Client: The target is a ComF family protein from Paenibacillaceae.

Target sequence: MKDWLGRFKYRGDERLQLLFSGMFVSLFHRFLANQQWRAKDITLLTYVPLSSQRLEERGFNQAELFARGLGAAFRLPVVPLLERTRHTGKQSYKTREERIHDLRGVFVAEPSVVERLAADHHHIIIVDDVYTTGSTMNECARVIKEATPRSRVFSLTWAR

Starting minibinder: MLKKKYKLKLNLTIKSFNNNSITLSMEALVDEDNKLTFEFYDEDSDEPLMTITYEFEDGDEIEEFLEEVADVLGIDYEDEFEEVVEEEEEE

Consultant: Every structure and binding effect here is a model's prediction, presumably a sensible guess but never a measurement.

Client: What happens if the binder's Phe38 goes to Tyr and Leu73 to Val?

Consultant: The mutant underperforms in silico, and the model cannot place it reliably. In the starting design, Phe38 rests against target Leu19, and Leu73 against target Phe20, Met23 and Trp158. A hydroxyl and a shorter side chain may each suit these greasy surfaces poorly, but their effects cannot be separated. The start remains our template, the best design so far.

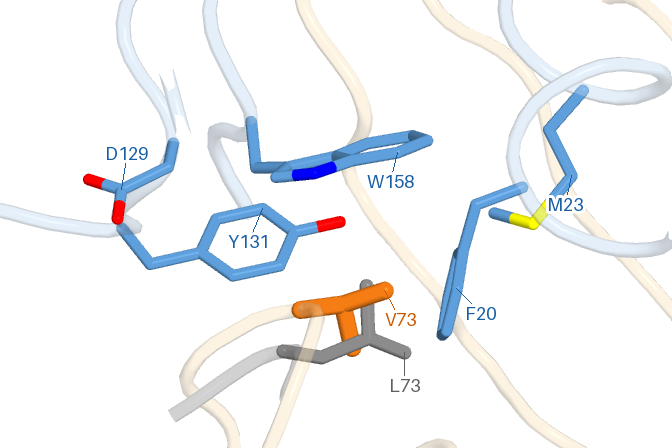
Leu73 to Val, overlaid on the earlier pose near target Phe20, Met23 and Trp158, with the old side chain gray, the new orange and target residues blue. Each close-up shows one of several predicted models, with close polar atoms joined by dashes; the text counts only contacts that most of the models share.

Client: What about Ile14 to Leu with Lys15 to His?

Consultant: Predicted affinity is about the same. Leu14 keeps target Phe31 but loses Leu156. His15 trades a backbone hydrogen bond with target Ser155 for a hydrogen bond to Asn138 and contact with Met137 and Ser155. Gains and losses may cancel, and the template stays.

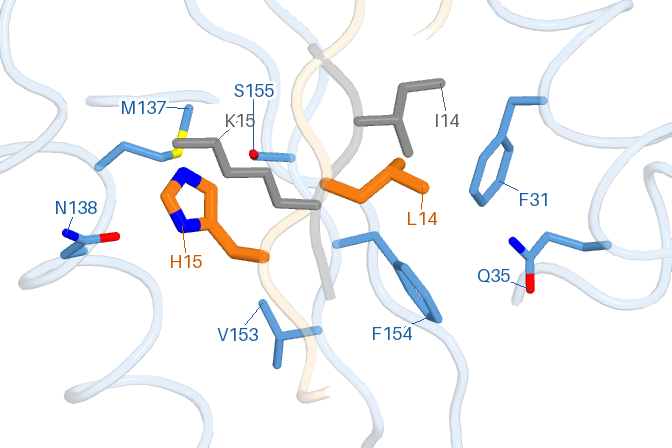
Ile14 to Leu and Lys15 to His, with target Phe31, Met137, Asn138 and Ser155.

Client: And Asn11 to Ile with Ile52 to Met?

Consultant: The pair is predicted to be tolerated, with no gain, so neither is kept. Ile11 gives up a hydrogen bond to target Arg160 but retains the backbone bond to Ala159, which needs no particular side chain. The longer Met52 reaches target Leu18 as well as Leu19.

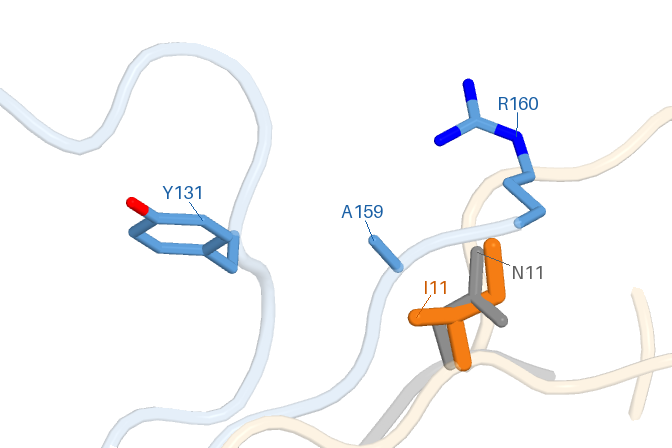
Asn11 to Ile, with target Tyr131, Ala159 and Arg160.

Client: How do Thr13 to Val and Phe17 to Glu fare?

Consultant: Together they are expected to enhance affinity. Both original residues only graze the target. Val13, well suited to a strand, forms a backbone hydrogen bond with target Thr157 and touches Ala159, while Glu17, in a loop, makes a salt bridge with target Lys145. Either could be responsible, and both enter the template.

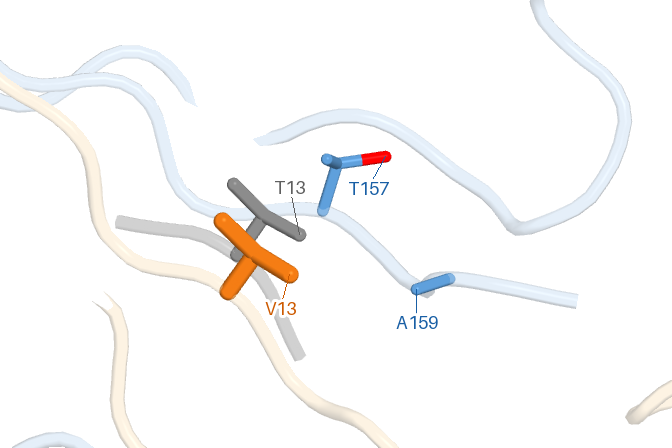
Thr13 to Val, with target Thr157 and Ala159.

Client: What does Lys15 to His do alongside Ile22 to Leu?

Consultant: Predicted binding hardly changes. His15 preserves the backbone bond to target Ser155, and Leu22 stays against target Leu27 and Arg30 while losing Phe31. The template is unchanged.

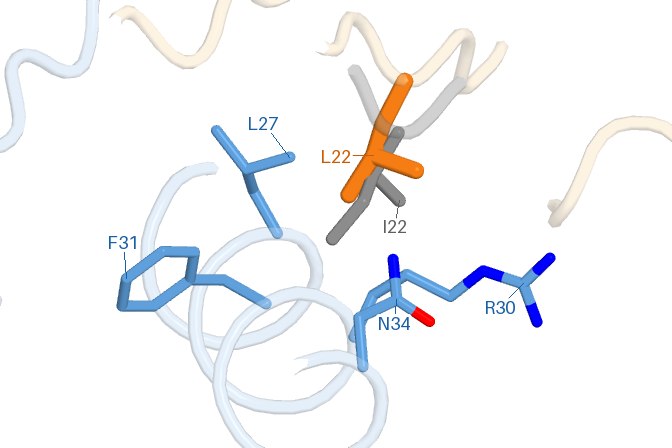
Ile22 to Leu, with target Leu27, Arg30, Phe31 and Asn34.

Client: And Ile14 to His with Glu68 to Tyr?

Consultant: This mutant is predicted to weaken binding and is dropped. Ile14 nestles among target Leu27, Phe31, Phe154 and Leu156, whereas His14 finds no lasting contact, and neighboring Val13 loses its bond to target Thr157. Tyr68 touches target Leu16 just as Glu68 does. A polar ring in a hydrophobic patch is the likelier cause, though it is not tested alone.

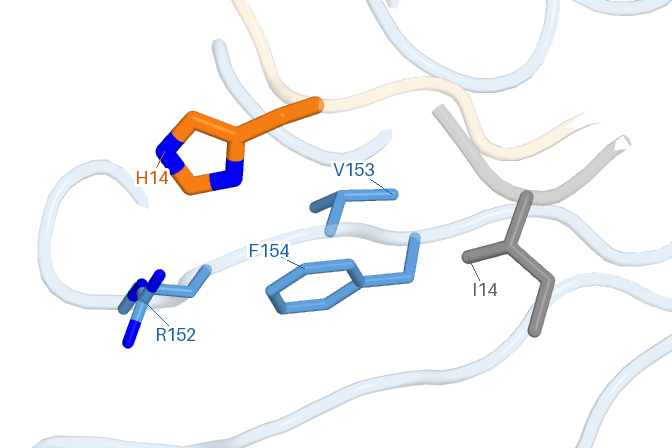
Ile14 to His, with the old binder overlaid on the new pose near target Arg152, Val153 and Phe154.

Client: What about Lys15 to Phe and Val72 to Tyr?

Consultant: Predicted affinity stays level, so neither is adopted. Phe15 keeps its backbone bond and lies against target Tyr131, Ser155 and Thr157. Tyr72 adds target Trp158 to Phe20 but loses a backbone hydrogen bond to Tyr131. The extra aromatic contact brings no evident net benefit.

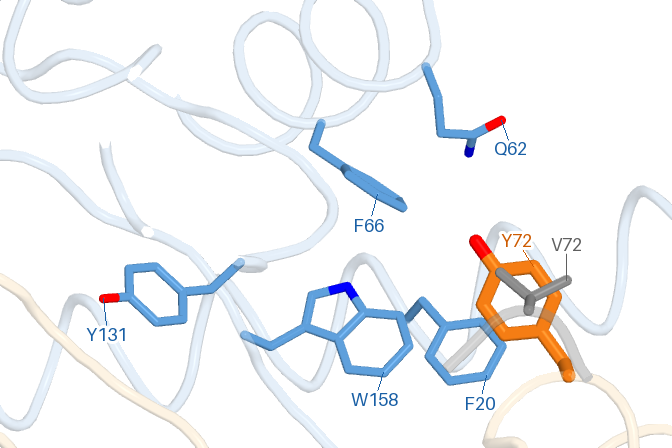
Val72 to Tyr, with target Phe20, Tyr131 and Trp158.

Client: Suppose Val13 goes back to Thr, with Glu67 to Gln?

Consultant: The mutant performs much like the template in silico. Thr13 loses contact with target Ala159 but holds the backbone bond to Thr157, so that bond does not require valine. Position 67 has no consistent target contact either way. The template stands.

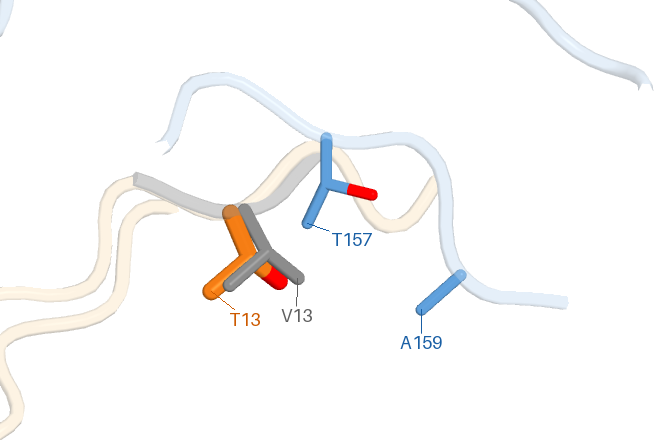
Val13 to Thr, with target Thr157 and Ala159.

Client: And Glu17 to Lys with Leu24 to Val?

Consultant: These are predicted to be tolerated, without earning a place in the template. Lys17 forfeits the salt bridge with target Lys145, while Val24 still meets target Ser26 and Leu27. The bridge seems dispensable here, although new contacts from binder Phe40 to target Gly22 and Ser26 may compensate.

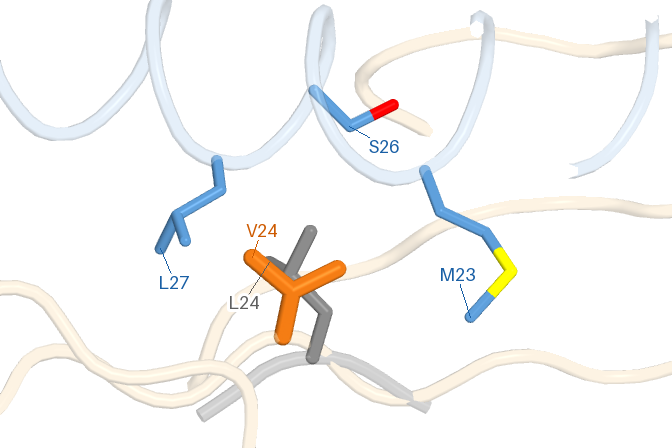
Leu24 to Val, with target Met23, Ser26 and Leu27.

Client: What does Tyr54 to Phe do alone?

Consultant: It is expected to leave affinity about where it is. Removing the hydroxyl ends hydrogen bonding to the backbone of target Arg15 and Leu19, but the ring lies against Arg15, Leu18 and Leu19, which apparently suffices. The template keeps Tyr54.

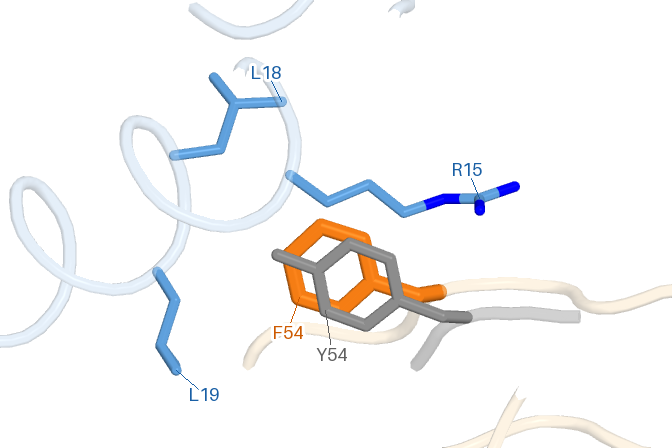
Tyr54 to Phe, with target Arg15, Leu18 and Leu19.

Client: And Val72 to Ser?

Consultant: No real change in binding is predicted. Ser72 still touches target Phe20, though the backbone bond to Tyr131 disappears. With both serine and tyrosine accepted, this helix position looks permissive. Val72 stays.

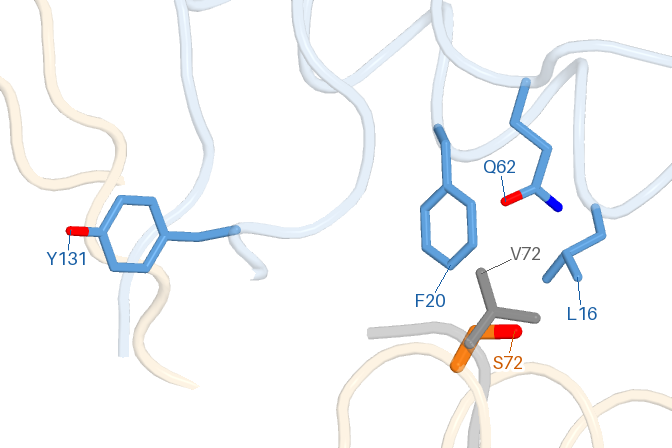
Val72 to Ser, with target Leu16, Phe20 and Tyr131.

Client: How about Leu10 to Lys with Ile22 to Leu?

Consultant: Predicted affinity is far higher, and this becomes the template. Lys10, in a loop, leaves target Met23 and only skims Val130 and Trp158 to Arg160. Leu22 meets the same target residues as Ile22: Leu27, Arg30 and Phe31. Nearby, binder Leu12 gains target Phe24 and Leu156, and Ile14 gains Phe28. The strand carrying them may be seating more snugly, but neither mutation can be credited alone.

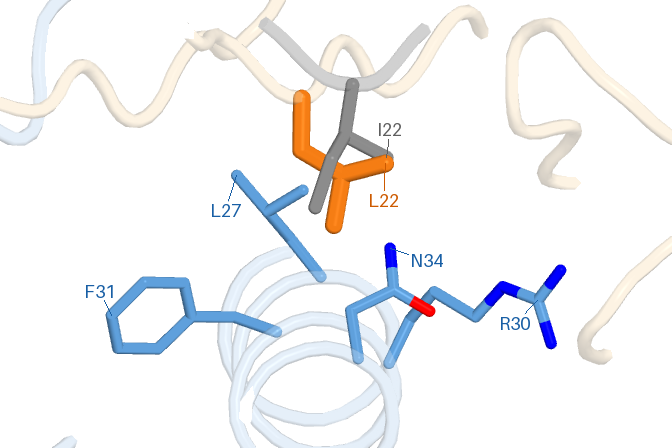
Ile22 to Leu, with target Leu27, Arg30, Phe31 and Asn34.

Client: What about Lys15 to His by itself?

Consultant: It is predicted to be severely damaging, and Lys15 stays. The backbone bond to target Ser155 survives, but binder Leu12 loses target Leu156, Ile14 loses Phe28, and Leu24 loses Met23. Histidine is tolerated in the earlier pairs, so perhaps it disturbs a fit peculiar to this template. Its own contacts do not explain the drop.

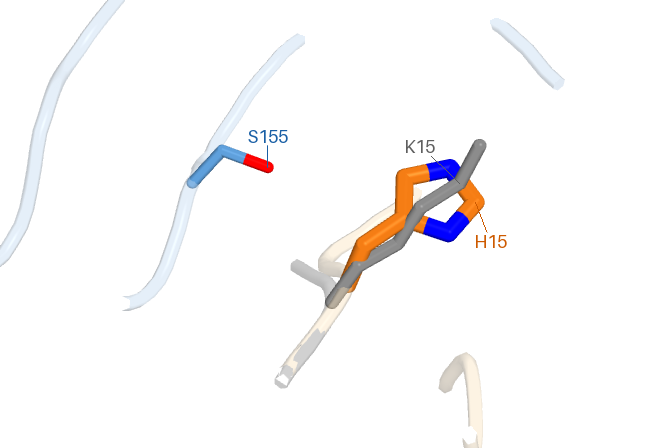
Lys15 to His, with target Ser155.

Client: And Asn19 to Gly?

Consultant: This mutant outperforms the template in silico and replaces it. Neither residue has a persistent target contact, so the interface offers no direct explanation. Glycine may ease the bend from the preceding loop into this strand, but that is conjecture.

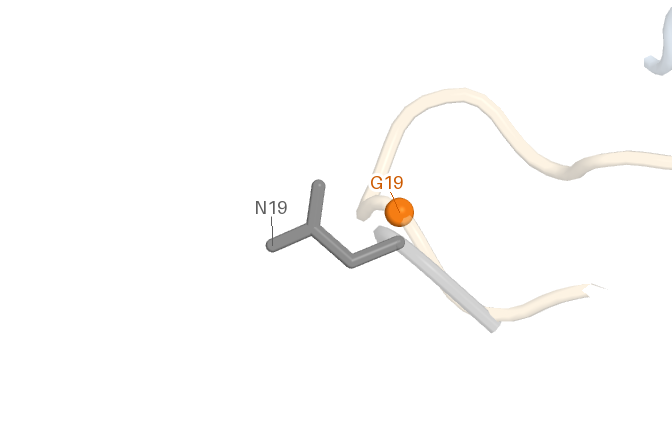
Asn19 to Gly, with no target residue near enough to be drawn.

Client: What happens with Leu12 to Phe and Glu17 to Lys?

Consultant: They are expected to reduce affinity sharply, and the model finds no trustworthy binding arrangement. In the template, Leu12 sits among target Met23, Phe24, Leu27, Leu156 and Trp158, while Glu17 pairs with target Lys145 and bonds to the Val153 backbone. Since Lys17 is tolerated on an earlier template, crowding by Phe12 is the stronger suspect, though charge repulsion could contribute. Neither is kept.

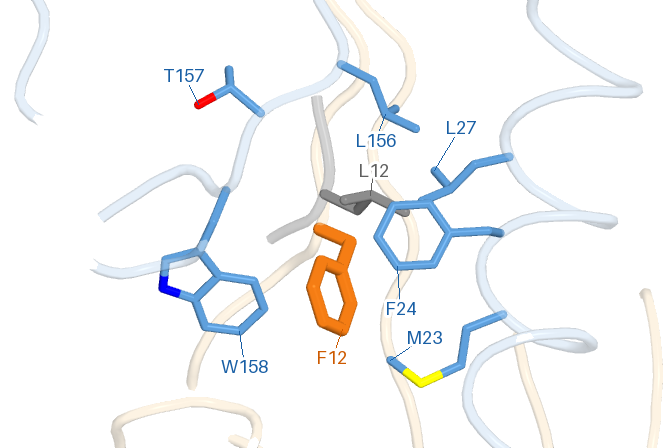
Leu12 to Phe, with target Met23, Phe24, Leu27, Leu156 and Trp158.

Client: Which design is best overall?

Consultant: The one carrying Leu10 to Lys, Thr13 to Val, Phe17 to Glu, Asn19 to Gly and Ile22 to Leu. Its interface is modelled with confidence, and its predicted affinity is far higher than the start's.

Final sequence: MLKKKYKLKKNLVIKSENGNSLTLSMEALVDEDNKLTFEFYDEDSDEPLMTITYEFEDGDEIEEFLEEVADVLGIDYEDEFEEVVEEEEEE

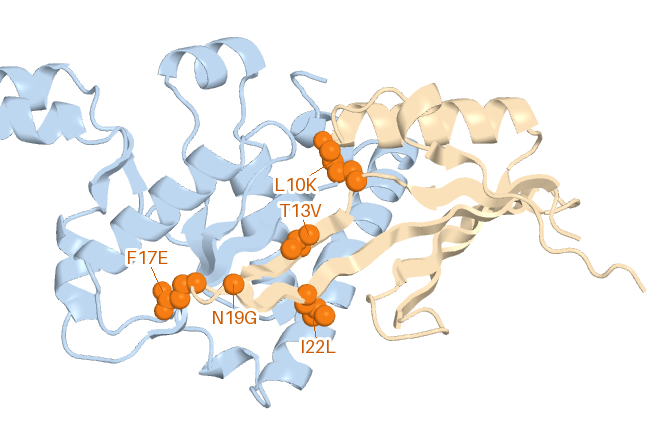
The final complex, with the target pale blue, the binder pale orange and side chains that differ from the start as orange spheres.

Client: So what does this target want from a binder?

Consultant: The predictions favor an edge strand whose backbone, at binder positions 11, 13, 15 and 17, pairs with target Ala159, Thr157, Ser155 and Val153. Between these, aliphatic side chains like Leu12 and Ile14 fill the hydrophobic surface around target Leu27 and Leu156. The favored combination also has Lys10, Gly19 and Leu22, the last against target Leu27, Arg30 and Phe31.

Binder Phe38, Phe40, Val69 and Leu73 supply nonpolar cover for target Leu19, Phe20, Met23 and Trp158, and either Tyr or Phe serves at 54. Acidic Glu17, Asp42 and Glu80 complement target Lys145, Arg30 and Arg160, though the value of these bridges is unproven. Position 72 allows variety.

The clearest thing to avoid is His15 in the improved design. On evidence from paired mutations only, the predictions also disfavor a polar ring at 14, extra bulk at 12 together with Lys17, and Tyr38 combined with a shorter side chain at 73.